# Designing a minibinder against a phage tail assembly protein

The target is a phage tail assembly protein from a Rhodospirillales bacterium.

Target sequence: MKTEDWKKIGVEWQEDGSATITLTFPINVGGAKSTKVQMICPSLDQVEAINADKTGDPVAREKRGIAGMMGLAPEELGQIKFPDYRRVQMVYADFLAGTPPMFIGSACEAQSGFSPAIFTSPSTT

Starting binder: MLRYRIEGDTVILESDEIRVEITAEEGSAMFVYRDRDFKLGLNSYKGKALAILLEYNELGFIDFTFFKENTADELMQRVVDKINQ

In silico complex, binder last:
């Protein structure tokens, strides 16, 4: 999905690899109304930690992982209305298993040590 | 059942029903197998093979599994075992 397509649904990818998501329905963060939330590119350690915590059902696990990547308390994440949550979820999925638009030549890719890597053929291992 | 093959820089997932190719350039693919919706992302880091398998439920909520193994073959065997569950 290209940068232009993300913008159409209120998602702007930043140079640091984070994503800013514009909410249709404001939420309260730290006592103030906010129409923008941010999801941060997770470190490998964060991905491993999210995966290791198997408590709760799949919905609870997803919300916990998202809240951690957004720096939100569970109560704050729970305020997000479902239409806005669907876009949050798309960003989450792209961080985990996709190739966000900023990763092509981005500082996030260089900082994480991640690359779209080939699996080693049998002849190289 | 779903099986894997690694051919050069491409991972192939196939069964009688589907065939999915994940090239090094793409790094990920979305597919449906036995009415379950998946997205699989493959990567490497410091000599380890990495995978993230997303499974979407009927409401679109995501359950994910992180895999880390020393070789692509060990990794992909665990991945297909998870999908075949």
């Amino acid at each position: 999905m290209k940068t232009e397509d993300w913008k159409k649904i209120g998602v702007e990818w930043q140079e640091d690899g984070s994503a800013t998501i514009t909410l249709t329905f404001p939420i309260n963060v730290g006592g103030a109304k906010s129409t923008k939330v941010q999801m941060i590119c997770p470190s490998l350690d964060q991905v491993e930690a999210i995966n290791a915590d198997k408590t709760g059902d799949p919905v609870a696990r997803e919300k916990r992982g998202i809240a951690g990547m957004m720096g939100l308390a569970p109560e704050e994440l729970g305020q997000i209305k479902f239409p806005d949550y669907r876009r949050v979820q798309m960003v989450y999925a792209d961080f985990l298993a996709g190739t966000p638009p900023m990763f092509i030549g981005s500082a996030c890719e260089a900082q994480s040590g991640f690359s779209p890597a080939i699996f080693t053929s049998p002849s190289t291992t | 059942m779903l099986r894997y093959r690694i051919e050069g820089d491409t991972v192939i997932l196939e069964s009688d029903e589907i065939r999915v190719e994940i090239t090094a350039e793409e790094g990920s693919a979305m597919f449906v197998y036995r009415d379950r919706d998946f997205k699989l992302g493959l990567n490497s880091y410091k000599g380890k093979a990495l995978a993230i398998l997303l499974e979407y439920n009927e409401l679109g909520f995501i359950d994910f599994t992180f895999f880390k193994e020393n070789t692509a073959d060990e990794l992909m065997q665990r991945v297909v075992d998870k999908i075949n569950q």

All structures and binding outcomes here come from computation, and none is an experimental measurement.

## The binder's sheet and an adjoining loop

Step 1 is A24V+K39R. Binder A24, in a loop, only grazes target P116 and A117, while K39, on strand 5, forms a salt bridge with target D94 and lies against A97. The modelled interaction gets stronger, and this becomes the working design. V24 reaches target P116, F119 and T120, and R39 keeps the old contacts while also packing against D94. Either the added nonpolar surface or arginine's broader charged group could be responsible.

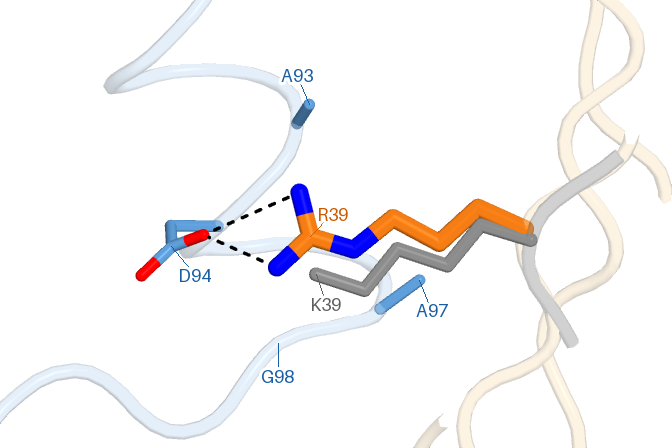
K39R is shown with the old side chain in gray, the new one in orange, and target A93, D94, A97 and G98 in blue. Throughout, dashed lines are the polar contacts of just the one model drawn; the description keeps to bonds found in a majority of the models.

Step 2 tries V24I+I62F+F64R. Binder V24 touches target P116, F119 and T120. On strand 7, I62 makes a backbone hydrogen bond to target E62, and F64 sits against V47, I50, N51 and L96. Predicted binding is far weaker, so the working design stays. The variant cannot be placed reliably. A charge on that mostly nonpolar patch is a plausible cause, though extra bulk at 24 or 62 may contribute.

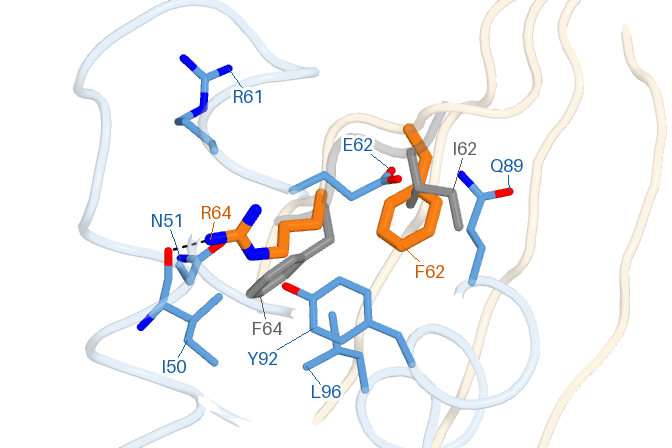
F64R and I62F appear with target I50, N51, R61, E62, Q89, Y92 and L96.

In step 3, I52G removes a strand 6 side chain that rests on target L96 and A97. The substitution is computed to be highly favorable and is carried forward. G52 hardly reaches L96, and elsewhere binder V24 loses target F119 and T120, while binder M76 loses F119. These losses do not explain the gain. Perhaps the isoleucine keeps the sheet from settling against the target.

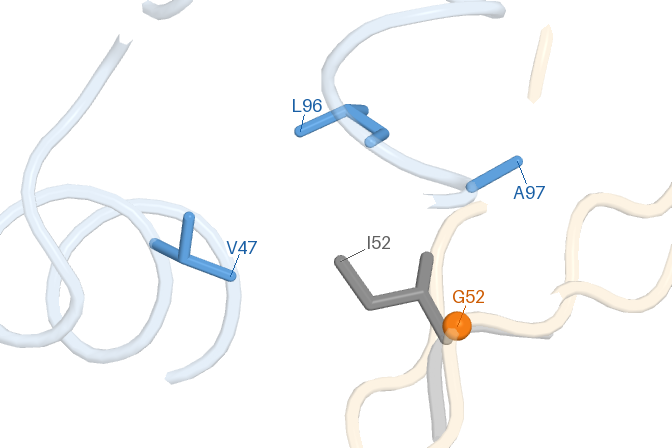
I52G is drawn beside target V47, L96 and A97.

## Strand 7 and the target surface around I50 and L96

Step 4 combines I62L+F64P. Besides its backbone bond, binder I62 now packs against target Q89 and A93. F64 covers target V47, I50, N51 and L96 and makes a backbone hydrogen bond to R61. The modelled interaction gets weaker, and the pair is dropped. L62 keeps its bond and lies against target Y92 and A93, while P64 retains only L96. Lost packing at 64 is a likely cost, but the leucine may share the blame.

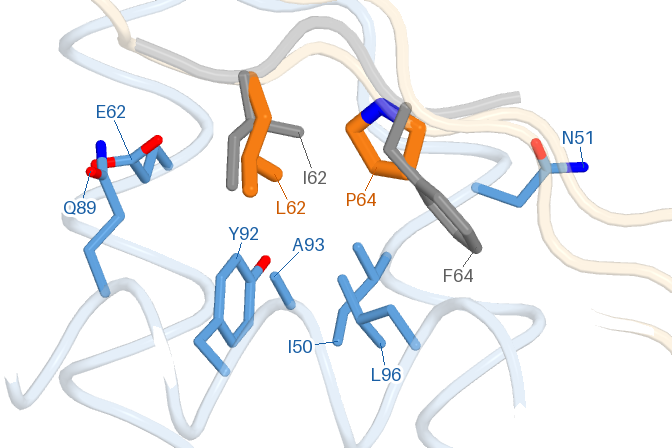
I62L and F64P are shown among target I50, N51, E62, Q89, Y92, A93 and L96.

Step 5 makes F64M alone, replacing the binder's ring on that same patch with a flexible nonpolar chain. Predicted binding is much weaker, and F64 stays. Methionine still touches target I50, N51 and L96 but loses V47 and the bond to R61. Nonpolar character alone seems insufficient here, and the breadth and rigidity of the ring probably matter.

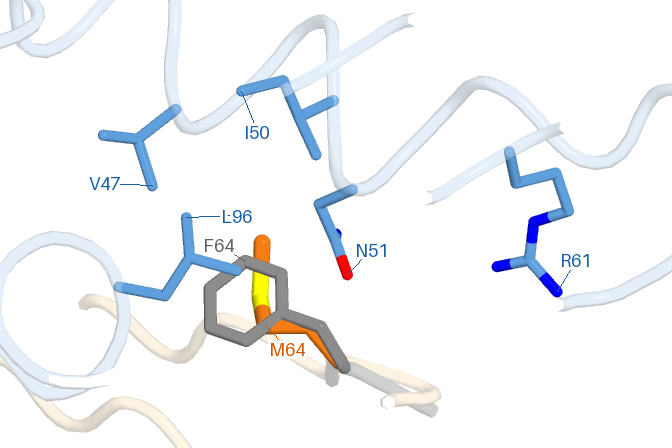
F64M is shown against target V47, I50, N51, R61 and L96.

Step 6 is N43P+F64Q. Binder N43, on strand 5, hydrogen-bonds to the backbone of target G98 and touches F114, while F64 holds its usual patch. The combination is computed to be strongly unfavorable and is set aside. P43 merely leans on G98, and Q64 keeps only target N51 and L96. Both the lost hydrogen bond and a polar amide on a nonpolar surface could hurt.

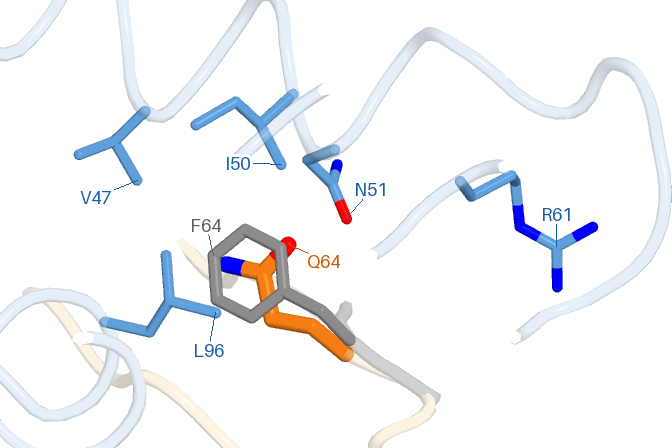
Target V47, I50, N51, R61 and L96 surround F64Q.

Step 7, F64L+K68V, changes the same ring along with a binder lysine that forms a salt bridge to target E48. The modelled interaction gets much weaker, leaving the working design as it is. Like methionine, L64 misses target V47 and R61, and V68 has no charge to offer E48. Smaller coverage and the missing ion pair may both count, despite new contacts near target S121.

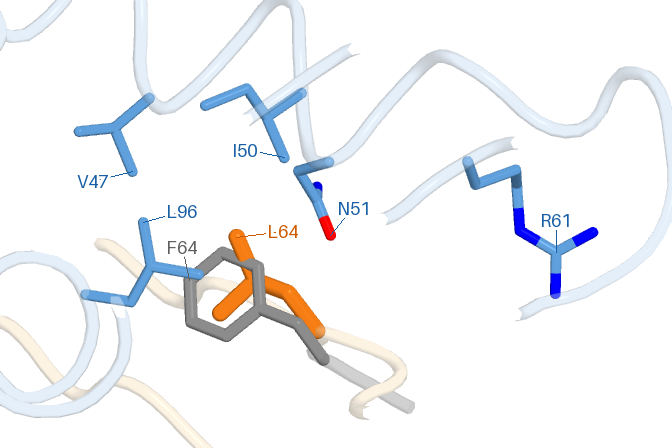
F64L is drawn with target V47, I50, N51, R61 and L96.

## Across the sheet toward the target's F114–F119 segment

Step 8 introduces Y4F+L54R+F66I. Binder Y4 has no lasting target contact, and L54, on strand 6, lies against target A93, L96 and A97. F66, on strand 7, covers target L44, V47, E48 and N51, with a backbone hydrogen bond to N51. Predicted binding is far weaker, and none of the three is kept. No dependable complex emerges. The likely liabilities are a charge facing nonpolar residues at 54 and a smaller side chain at 66.

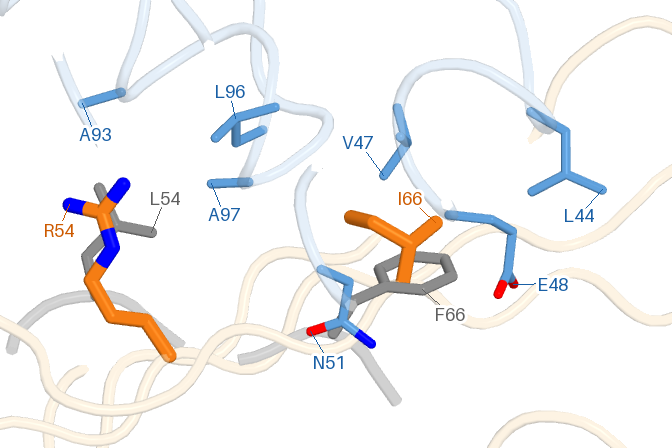
F66I and L54R appear with target L44, V47, E48, N51, A93, L96 and A97.

Step 9 is V24A+L42F+D73N. Binder V24 touches target P116, L42 on strand 5 touches F119, and D73 in the binder's helix has no stable partner. Predicted binding is essentially unchanged, so the working design stands. A24 brushes target P116 and F119, F42 meets I118, and N73 remains unengaged. This region may accept several nonpolar arrangements, unless opposing effects cancel.

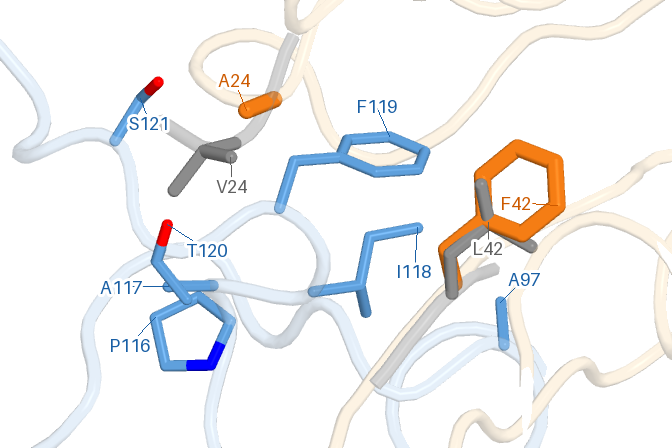
L42F and V24A are shown with target A97 and the stretch from P116 to S121.

Step 10, I62A, trims the binder side chain that packs against target Q89 and A93 while its backbone bonds to E62. The modelled interaction gets stronger, and A62 joins the working design. The backbone bond survives without that packing. Binder R39 gains contact with target A93 and a hydrogen bond to the A97 backbone, although binder L54 loses L96. A small side chain plausibly lets the sheet seat better on this helix.

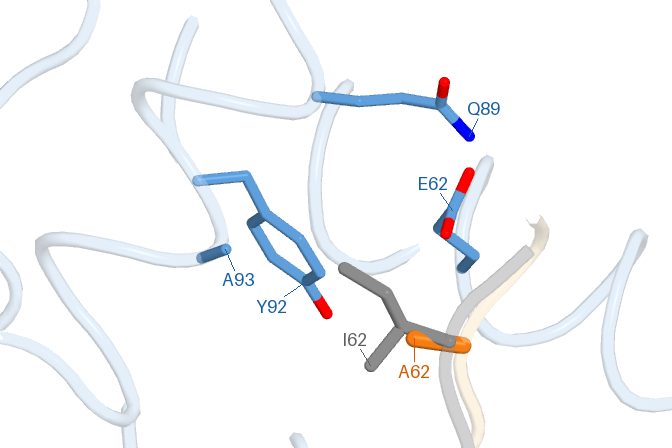
I62A is drawn beside target E62, Q89, Y92 and A93.

Step 11 brings I22Y+V24A+K82Y. Binder I22, on strand 3, and K82, in the helix, make no consistent target contact, while V24 rests on target P116. The set is computed to be favorable and becomes the working design. Y22 and A24 only skim target F114, and Y82 finds no steady partner. Such light contacts do not account for the gain, and no single substitution can be credited.

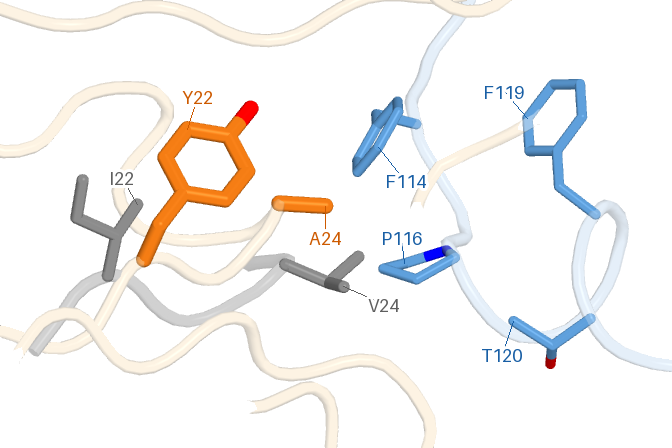
V24A and I22Y appear near target F114, P116, F119 and T120.

## The binder face opposite target E62, Q89 and A93

Step 12 tests A62L, where the binder's alanine contributes only its backbone bond to target E62. Predicted binding is much weaker, so alanine stays. Leucine keeps the bond and adds packing on target Y92 and A93, but the binder shifts. Its R39 loses target A93 and the A97 hydrogen bond, bonding to T99 instead, and its L54 loses A97. The added bulk appears to displace more useful contacts nearby.

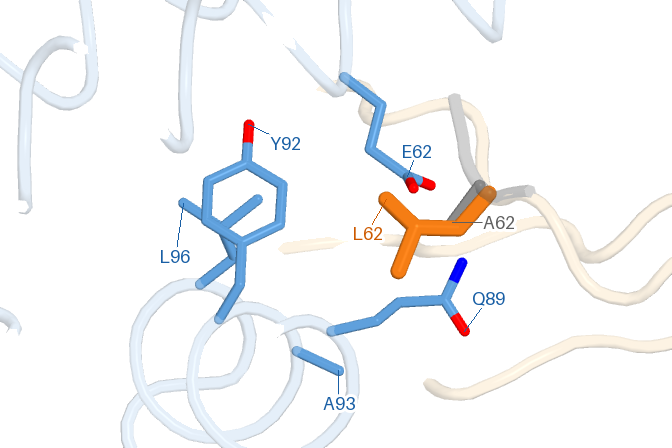
A62L is shown with target E62, Q89, Y92, A93 and L96.

Step 13, A62P, replaces the same backbone-bonded alanine. The substitution is computed to be highly unfavorable and is discarded. P62 touches target E62 without the hydrogen bond, binder G60 loses its backbone bond to target Q89, and binder F61 loses contact with E62. Proline has no amide hydrogen to donate and restricts the backbone, which probably disrupts this part of the strand.

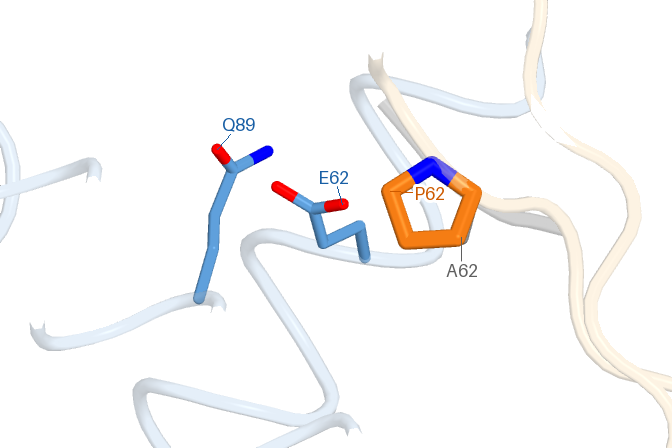
A62P is drawn next to target E62 and Q89.

In step 14, L54A shortens the binder leucine lying against target A93 and A97. The modelled interaction gets far weaker, and L54 is retained. Alanine scarcely reaches A97, and binder F64 loses target N51. Unlike positions 52 and 62, this one seems to need a sizeable nonpolar side chain to reach the target's small alanines.

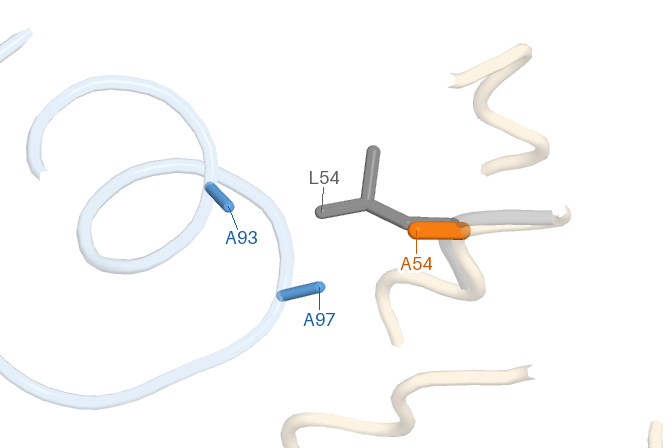
L54A is shown facing target A93 and A97.

## Strand 7 and its surroundings

Step 15 is Y45E+G60D+T65Y. Binder Y45 packs against target L44, G60 makes a backbone hydrogen bond to target Q89, and T65 lightly touches target N51. Predicted binding is far weaker, and the working design is unchanged. The variant has no trustworthy placement, so the cause is uncertain. Glutamate is a poor partner for leucine, and aspartate may crowd a spot where glycine allows close backbone contact.

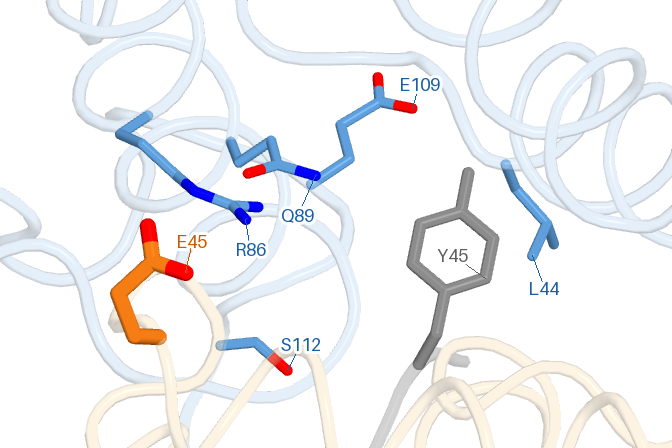
Y45E, with the variant overlaid on the earlier design's pose, appears with target L44, R86, Q89, E109 and S112.

Step 16 makes F61L, at the binder ring nestled among target V59, E62, F82 and Y85. The modelled interaction gets much weaker, so F61 remains. The binder moves, leaving L61 against target Y92 with a backbone bond to E62. Binder G60 loses its bond to target Q89, and binder R39 loses its hold on A93 and the A97 backbone. The ring likely anchors the strand by fitting against the target's two aromatic residues.

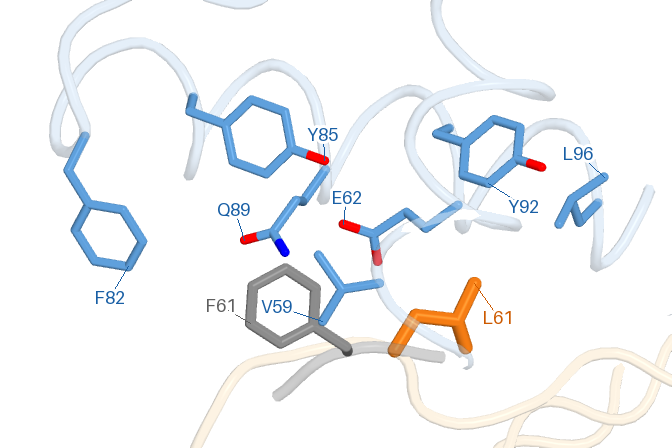
F61L is shown among target V59, E62, F82, Y85, Q89, Y92 and L96.

Step 17 pairs A62I+F66L. Binder A62 bonds to target E62, and F66 spans target L44, V47, E48 and N51. This pair is computed to be unfavorable and is not adopted. I62 regains target Q89 and A93, while L66 keeps its backbone bond to N51 but misses L44. The pose shifts, undoing the contacts binder R39 gained in step 10. Restored bulk at 62 could explain this, so the cost of F66L itself is unclear.

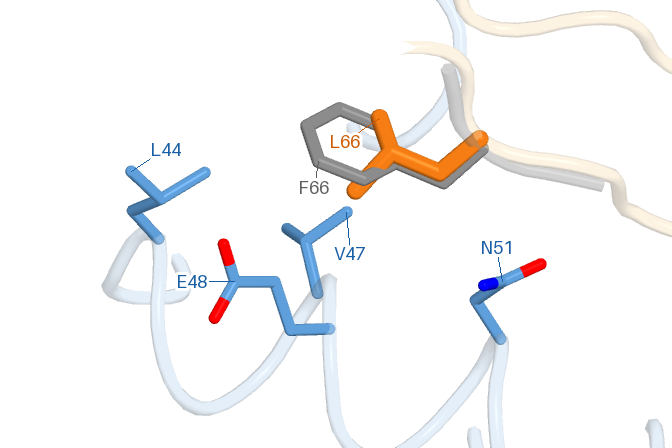
F66L is drawn against target L44, V47, E48 and N51.

Step 18 is G8N+F64D+D73A. Binder G8, in a loop, grazes target P116 and A117, F64 covers target V47, I50, N51 and L96, and D73 has no regular partner. Predicted binding is much weaker, and the set is rejected. In a shifted pose, D64 keeps only target L96 and gains a backbone bond to target K54. N8 brushes target F119, and A73 stays unengaged. Trading the ring for a short charged group is the likeliest cause, though it is not isolated.

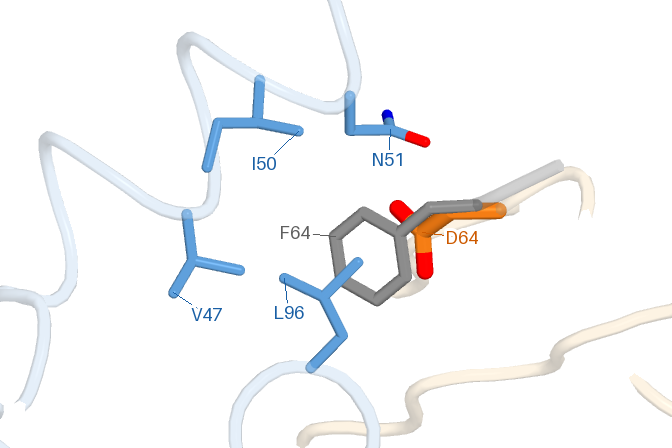
F64D appears with target V47, I50, N51 and L96.

## The resulting interface

The best design is the one from step 11, carrying I22Y+K39R+I52G+I62A+K82Y, with position 24 back at alanine. Its predicted binding is far stronger than that of the starting binder, and its interface is modelled with confidence.

Final binder: MLRYRIEGDTVILESDEIRVEYTAEEGSAMFVYRDRDFRLGLNSYKGKALAGLLEYNELGFADFTFFKENTADELMQRVVDYINQ

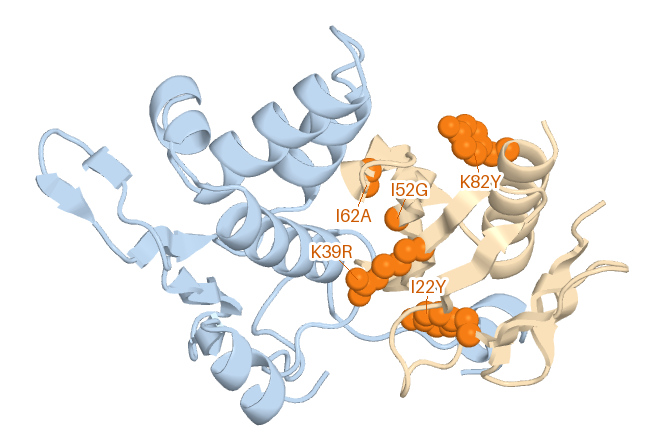
The whole final complex shows the target in pale blue and the binder in pale orange, with side chains that differ from the start as orange spheres.

## What the predictions favor

The predictions favor three phenylalanines along binder strand 7. F61 sits among target V59, E62, F82 and Y85, F64 covers V47, I50, N51 and L96, and F66 spans L44, V47, E48 and N51. Single substitutions support the rings at 61 and 64, whereas 66 changes only alongside other positions. Backbone hydrogen bonds from binder G60, A62 and F66 to target Q89, E62 and N51 accompany this packing.

Facing the target helix that carries A93, L96 and A97, the models prefer glycine at binder position 52, alanine at 62 and leucine at 54. The best design also has three salt bridges, from binder R39, D63 and K68 to target D94, R61 and E48, though their individual worth is untested. Contacts with the target's F114–F119 segment vary between designs and give less definite guidance.

The predictions argue against bulk or proline at binder position 62, shrinking L54, and replacing F61 or F64, even with another nonpolar residue such as leucine or methionine. Variants that put charge on the nonpolar contacts at 45, 54 or 64 also fare poorly, although each includes other substitutions.